# Fitting a minibinder to a RimI-like acetylase

How does a small protein cover a surface where aromatic and aliphatic side chains lie among arginines and aspartates? It has to bury the greasy patches without leaving charges stranded away from water. That is the problem posed by our target, a ribosomal protein S18 acetylase RimI-like enzyme from Bacillales.

The target: MEQSFTIIQDIINEDFRATLAEPKDTEAVMALLTETAEWLRSQGSSQWSALLEGEDSHDTEGAIRRGDVFVFKKGGDVAGMVILMRKPSAWDSKLWGTRAHAKDGAVYLHRLAISRKHAKTGLGRSILDWATEGIQFEGKHTMRLDCGADNTTLNAFYARHGYTFVGDAEGYCTYEKSLGLNEC

Our 92-residue starting binder: SEPLQVIIKINGKIFLVVFPRSHYNLYVFDKDFNLLDKFKEVKTFEELEEKAKKYLGSEEEVKEFDDKVFDFIDDNFDRILEQDKKGSLFLQ

In silico complex, binder last:
Amino acid sequence: MEQSFTIIQDIINEDFRATLAEPKDTEAVMALLTETAEWLRSQGSSQWSALLEGEDSHDTEGAIRRGDVFVFKKGGDVAGMVILMRKPSAWDSKLWGTRAHAKDGAVYLHRLAISRKHAKTGLGRSILDWATEGIQFEGKHTMRLDCGADNTTLNAFYARHGYTFVGDAEGYCTYEKSLGLNEC
Amino acid sequence: SEPLQVIIKINGKIFLVVFPRSHYNLYVFDKDFNLLDKFKEVKTFEELEEKAKKYLGSEEEVKEFDDKVFDFIDDNFDRILEQDKKGSLFLQ
Repeated sequence: MEQSFTIIQDIINEDFRATLAEPKDTEAVMALLTETAEWLRSQGSSQWSALLEGEDSHDTEGAIRRGDVFVFKKGGDVAGMVILMRKPSAWDSKLWGTRAHAKDGAVYLHRLAISRKHAKTGLGRSILDWATEGIQFEGKHTMRLDCGADNTTLNAFYARHGYTFVGDAEGYCTYEKSLGLNEC
Repeated sequence: SEPLQVIIKINGKIFLVVFPRSHYNLYVFDKDFNLLDKFKEVKTFEELEEKAKKYLGSEEEVKEFDDKVFDFIDDNFDRILEQDKKGSLFLQ
């Protein structure tokens, strides 16, 4: 009653429990994000450098307290995560322009991450599908995401899986998909 | 280290599709693995399909090619997502 969402599908891939991240999950969530950031740095990317310097941990901890972070657990292990924001961030406003506002009816998907321990299990695809079919947000009718404009395969993937290209900005393509979970 | 690529066999032709982050590379062989053609730095899936059509004899074969490419993409989504340094990231 007091939540703005309902988890409809709490088990995915037969093994992983989908749940709202709680403050006790912060260390595991930050570890997963930090592993990703360290990998990017080892590849010569300055992406997520702020995370390695501790600045992004306040946003992630804040996102957990706001109830924007979802985790996918096997045993006590956080195998995957996603951030589903009910209000656009400053980044979202930059990419989406006037389409991004408090009353836009959209959920913004960010930071979909999979533990390397659970790589190649199809979990990333299952989390993406779960974001539109396994959870229901009150008053939301649209899922939004972005990806690098130059990632040819990921752009083709979204287009094939029901996402509609909206535009490009700042080197990113923006996509949206209708949330049709309530028709049944 | 493991290459992101798929081999598709349709009606005596062999299509090797390689998935670099920003484009496709396509190599076409006959049934004996003689190279018939190659297309590098193909920018979109629509262009990839267009190149492959030169060696596909029907709309049904085109559909089979498309389906097999996307079956591979679907099966390897986690690897494709890892290539996208910013696609699943929340930026400050």

Every structure and outcome here comes from comparing computed predictions, with nothing measured.

At the start, the binder's second helix lays Phe70, Ile73, Phe77, Ile80 and Leu81 against the target, while its Asp67, Asp74 and Glu82 pair with target arginines. We compare each variant with the reference, the best design so far.

## Histidine in place of Gln92

This mutation at the binder's tail is predicted to be tolerated. Glutamine has no lasting partner, whereas histidine rests against target Trp91. The contact brings no clear benefit, so we keep the reference.

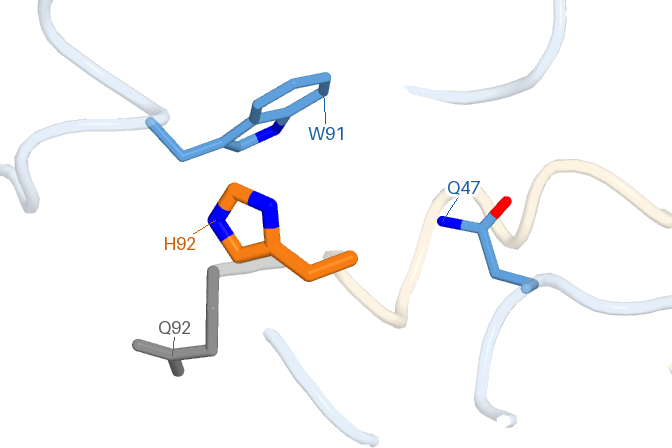
Histidine in place of Gln92 near target Gln47 and Trp91, with the old binder overlaid on the new pose (old side chain gray, new orange, target blue). Only one of the repeated predictions is pictured each time, with dashes for its possible hydrogen bonds; only those that persist from model to model count as bonds in the text.

## Threonine in place of Ser22, glutamine in place of Glu82

The modelled interaction holds steady. In the binder's loop, threonine keeps serine's contacts with target Asp150 and Thr152. On the second helix, glutamine trades a salt bridge to target Arg116 for a hydrogen bond and meets target Trp39. Neither mutation is kept.

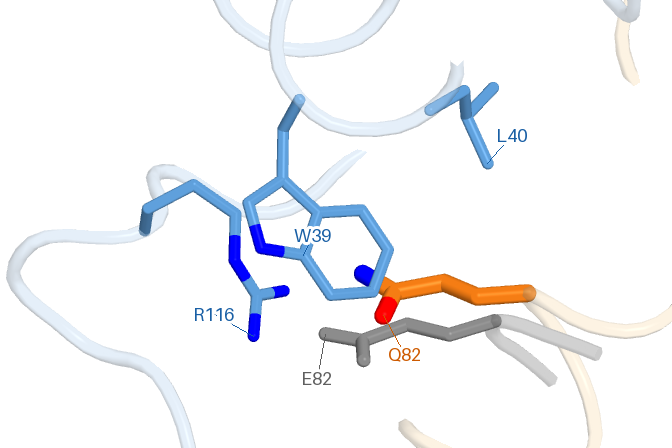
Glutamine in place of Glu82, with target Trp39, Leu40 and Arg116.

## Serine in place of Tyr24, leucine in place of Asp78

This pair is predicted to be severely damaging. In the reference, the loop tyrosine lies against target Thr152, and the helical aspartate hydrogen-bonds to the backbone of target Gly124, which leucine's side chain cannot do. Either loss could matter, but the variant cannot be placed reliably.

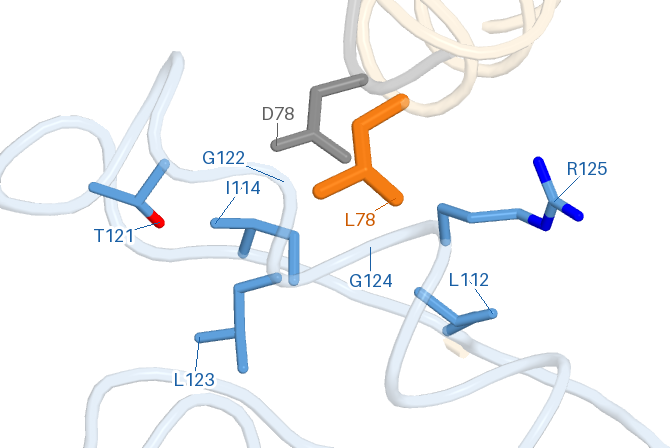
Leucine in place of Asp78, overlaid on the earlier pose near target Gly124 and Arg125.

## Tryptophan in place of Asp84

The modelled interaction gets weaker. The aspartate, in a loop after the second helix, fits against target Asn151 and Leu154. An indole may be too bulky there, though the new pose is too uncertain to tell.

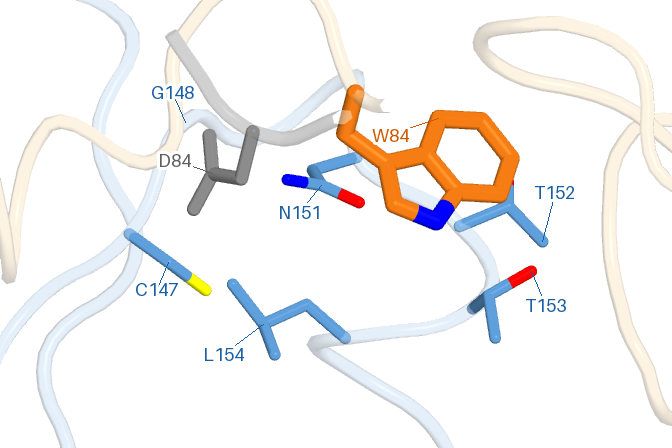
Tryptophan in place of Asp84, with target Cys147, Asn151 and Leu154.

## Phenylalanine in place of Leu91

In the binder's third helix, this mutation is predicted to be tolerated. Both hydrophobic side chains lean on target Trp91, apparently to similar effect. Leucine stays.

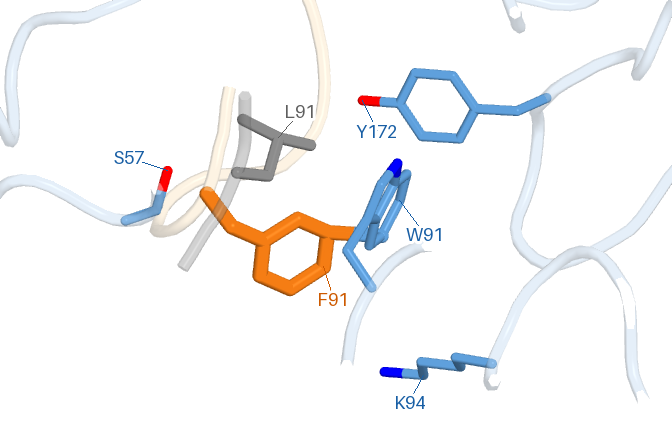
Phenylalanine in place of Leu91, with target Trp91 and Tyr172.

## Threonine in place of Lys86, tyrosine in place of Ser88

Together, these third-helix mutations weaken the modelled interaction. The lysine lies along target Tyr172, while the serine has no regular partner. Shortening the lysine may cost that contact, but without a dependable pose we cannot explain the result.

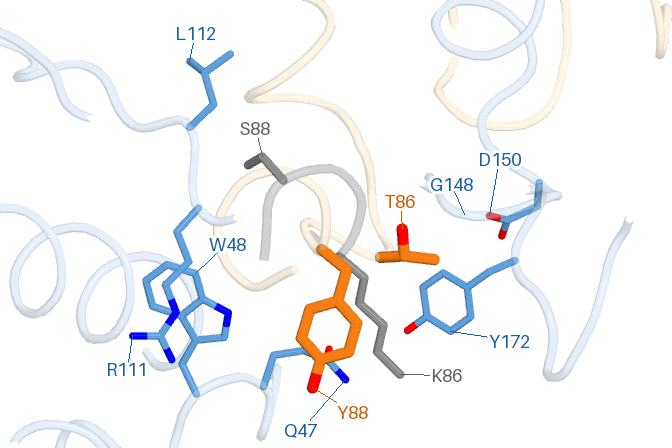
Threonine in place of Lys86 and tyrosine in place of Ser88, overlaid on the earlier pose near target Trp48 and Tyr172.

## Leucine in place of Phe77, alanine in place of Leu89

This pair is predicted to be advantageous and becomes the reference. On the second helix, leucine keeps target Gly124 and Phe157 but gives up Arg125, Leu128 and Leu154. On the third, alanine grazes target Ser89 and Trp91, where leucine had no stable contact.

The binder shifts, bringing its Glu82 to target Thr36 and its Asp84 to target Cys147. Smaller side chains may let it settle differently, improving the fit elsewhere.

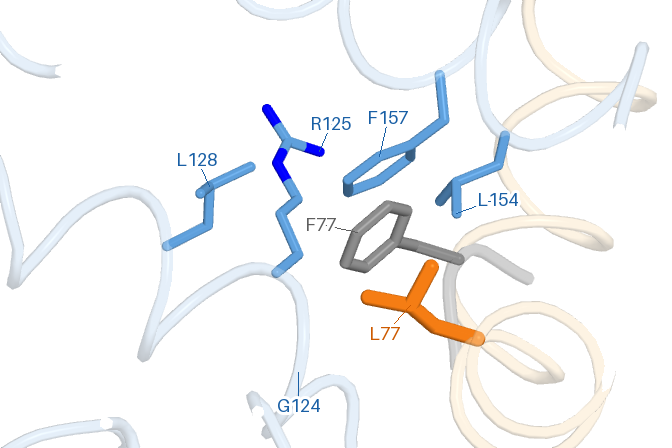
Leucine in place of Phe77, with target Gly124, Leu128 and Phe157.

## Glutamate in place of Ala89

The modelled interaction gets stronger, and we carry glutamate forward. It only brushes target Trp91, and binder Leu91 loses a backbone hydrogen bond to target Arg66. The contacts do not explain this gain.

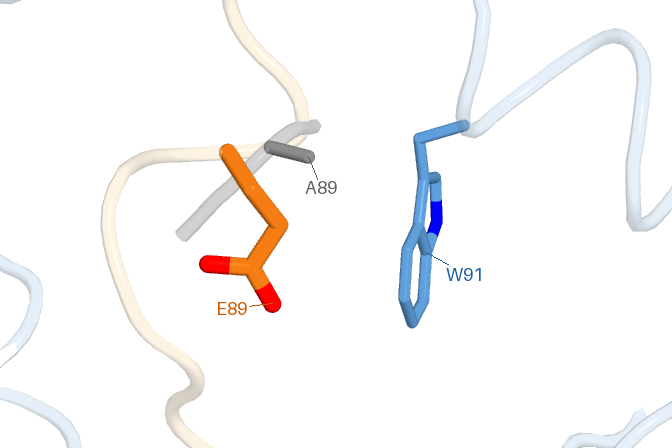
Glutamate in place of Ala89, beside target Trp91.

## Tryptophan in place of Leu81

Here the modelled interaction gets much weaker. From the second helix, leucine touches target Leu112 and Leu154; tryptophan keeps the former and reaches target Tyr158. The binder moves, and its Asp75 loses a backbone hydrogen bond with target Lys120. The large ring plausibly pushes the helix out of position.

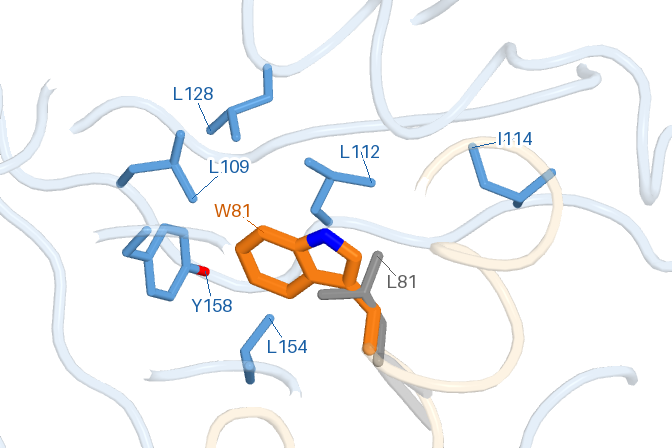
Tryptophan in place of Leu81, with target Leu112, Leu154 and Tyr158.

## Phenylalanine in place of Leu91, on the current reference

This time the mutation is predicted to be severely damaging. Leucine now sits against target Asp59 and Ile83. Phenylalanine adds target Asp56 and Arg111, but binder Ser88 loses its hydrogen bond to target Asp59. A mutation tolerated earlier meets different surroundings, where its bulk may disrupt its neighbours.

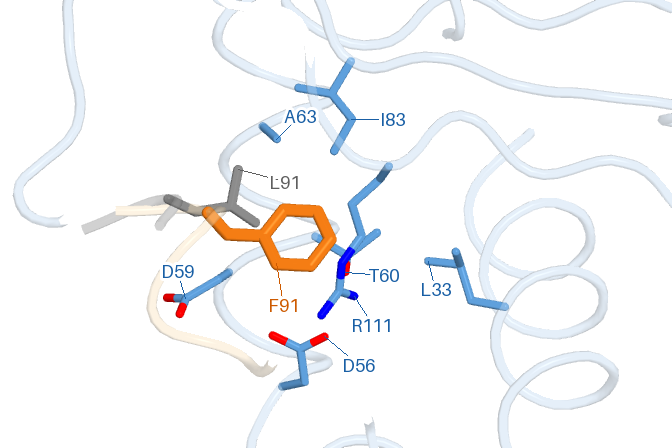
Phenylalanine in place of Leu91, with target Asp59, Ile83 and Arg111.

## Aspartate in place of Ser1, phenylalanine in place of Leu77

The modelled interaction weakens sharply. The binder's first residue loses its backbone hydrogen bond to target Gln43. Phenylalanine recovers its original contacts, but the pose shifts, separating binder Asp75 from target Lys120 and binder Glu82 from target Thr36. This fits the idea that leucine permits a better seating, although neither mutation is isolated.

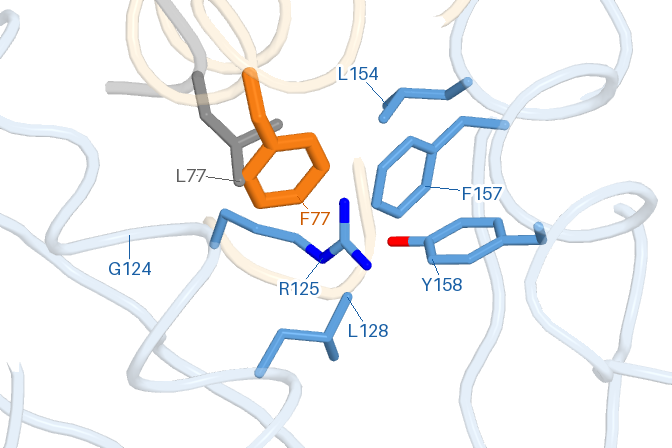
Phenylalanine in place of Leu77, with target Arg125, Leu128 and Phe157.

## Glutamate in place of Arg79, tyrosine in place of Phe90

This combination is predicted to be damaging. On the second helix, glutamate keeps contact with target Trp39 and removes a positive charge near target Arg116. On the third, phenylalanine contacts target Ile83, Trp91, His110 and Arg111, of which tyrosine retains only Trp91. Binder Lys86 also loses its salt bridge to target Asp146. These losses may outweigh any relief of repulsion.

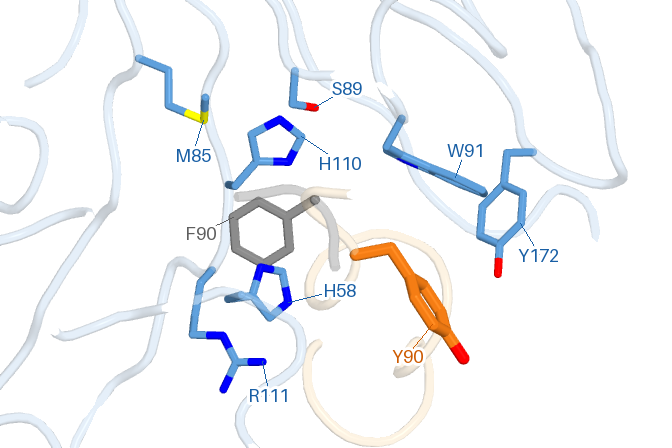
Tyrosine in place of Phe90, with target Trp91, His110 and Arg111.

## Arginine in place of Glu82, glycine in place of Lys86

We get a weaker modelled interaction. Arginine pairs with target Glu35, but approaches the positive target Arg116 and loses glutamate's contacts with target Leu40 and Trp48. Glycine forfeits lysine's salt bridge to target Asp146 and most of its aromatic packing, and may loosen the third helix. Either mutation could be responsible.

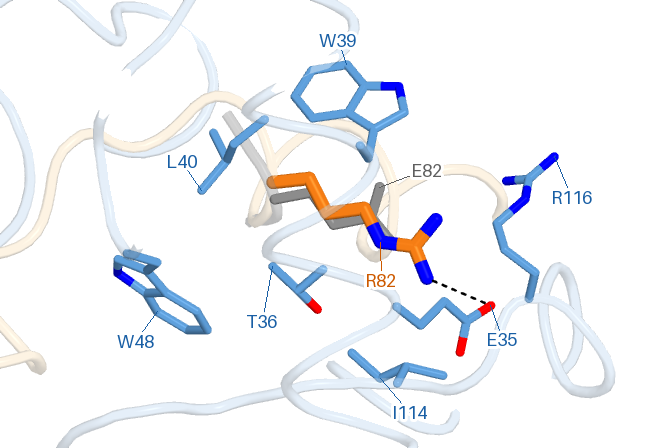
Arginine in place of Glu82, with target Glu35, Trp39 and Arg116.

## Lysine in place of Leu91

This mutation is predicted to be damaging. Lysine leaves leucine's spot against target Asp59 and Ile83 and merely skims target Trp91, forming no salt bridge with the aspartate. In this pose, the site seems to suit a compact nonpolar side chain.

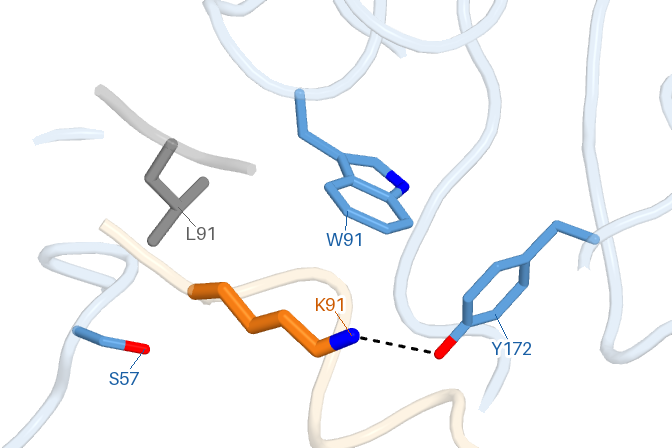
Lysine in place of Leu91 near target Ser57 and Trp91, with the old binder overlaid on the new pose.

## Alanine in place of Glu82, tyrosine in place of Phe90

The modelled interaction gets stronger, giving us a new reference. Alanine retains only target Trp39, and tyrosine only target His110. Meanwhile, binder Gln83 gains target Trp39, and the backbone of binder Asp84 hydrogen-bonds to target Gln47. The same tyrosine appeared in a damaging pair, so the benefit may come from alanine or from the combination.

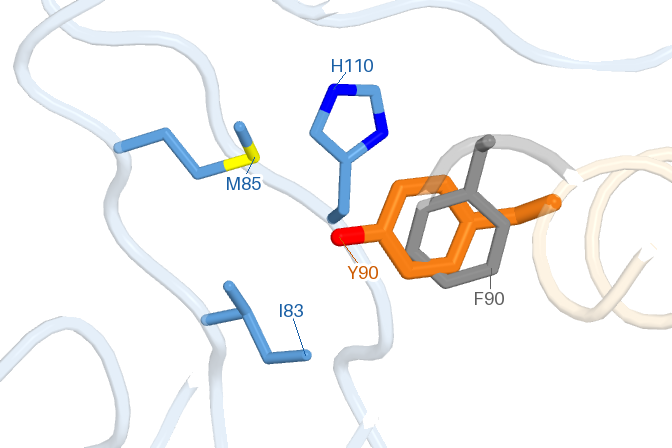
Tyrosine in place of Phe90 near target Ile83, Met85 and His110, with the old binder overlaid on the new pose.

## Glutamate in place of Asp78, histidine in place of Gln92

This pair is predicted to be tolerated. The longer acid preserves aspartate's salt bridge to target Arg116 and its contacts with target Ile114 and Ala119. Histidine gives the unattached tail a hydrogen bond to the backbone of target Ser57, without evident gain. The reference stands.

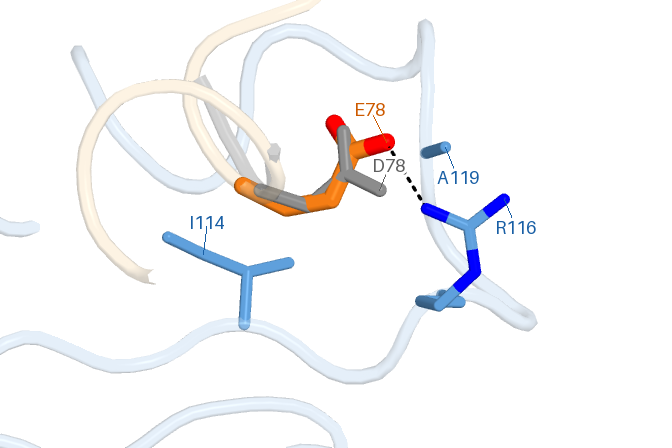
Glutamate in place of Asp78, with target Ile114, Arg116 and Ala119.

## What this target asks of a binder

The best design carries leucine in place of Phe77, alanine in place of Glu82, glutamate in place of Leu89 and tyrosine in place of Phe90. Its interface is confidently predicted, and its modelled interaction is far stronger than at the start.

Its sequence: SEPLQVIIKINGKIFLVVFPRSHYNLYVFDKDFNLLDKFKEVKTFEELEEKAKKYLGSEEEVKEFDDKVFDFIDDNLDRILAQDKKGSEYLQ

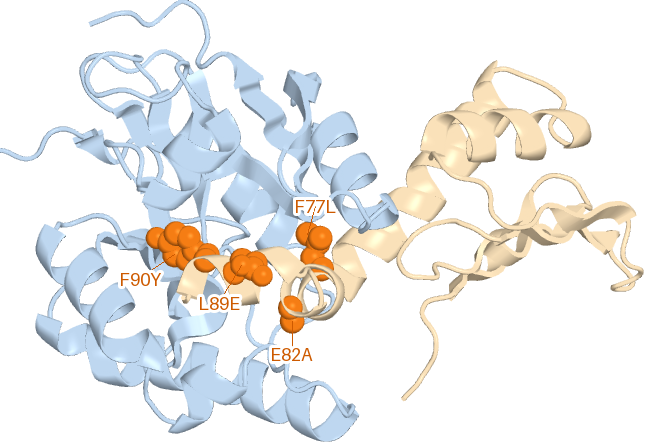
The final complex, with the target pale blue, the binder pale orange and the mutated side chains as orange spheres.

The predictions favor a hydrophobic helix face, with binder Phe70, Ile73, Leu77, Ile80 and Leu81 covering the target around Leu112, Thr153, Leu154 and Phe157. Beside it, acids at binder positions 67, 74 and 78 meet target Arg160, Arg125 and Arg116, while the backbone of binder residues 21 to 23 holds target Thr152.

They also favor keeping the binder's small Asp84 and long Lys86, pairing its Ala82 with Tyr90 and, for unclear reasons, placing glutamate at 89. They disfavor tryptophan at 81 or 84 and, once the binder has shifted, phenylalanine or lysine at 91. Paired mutations caution against phenylalanine at 77 and leucine at 78. Above all, the predictions favor side chains that let the whole binder settle, even when a larger one would touch more of the target.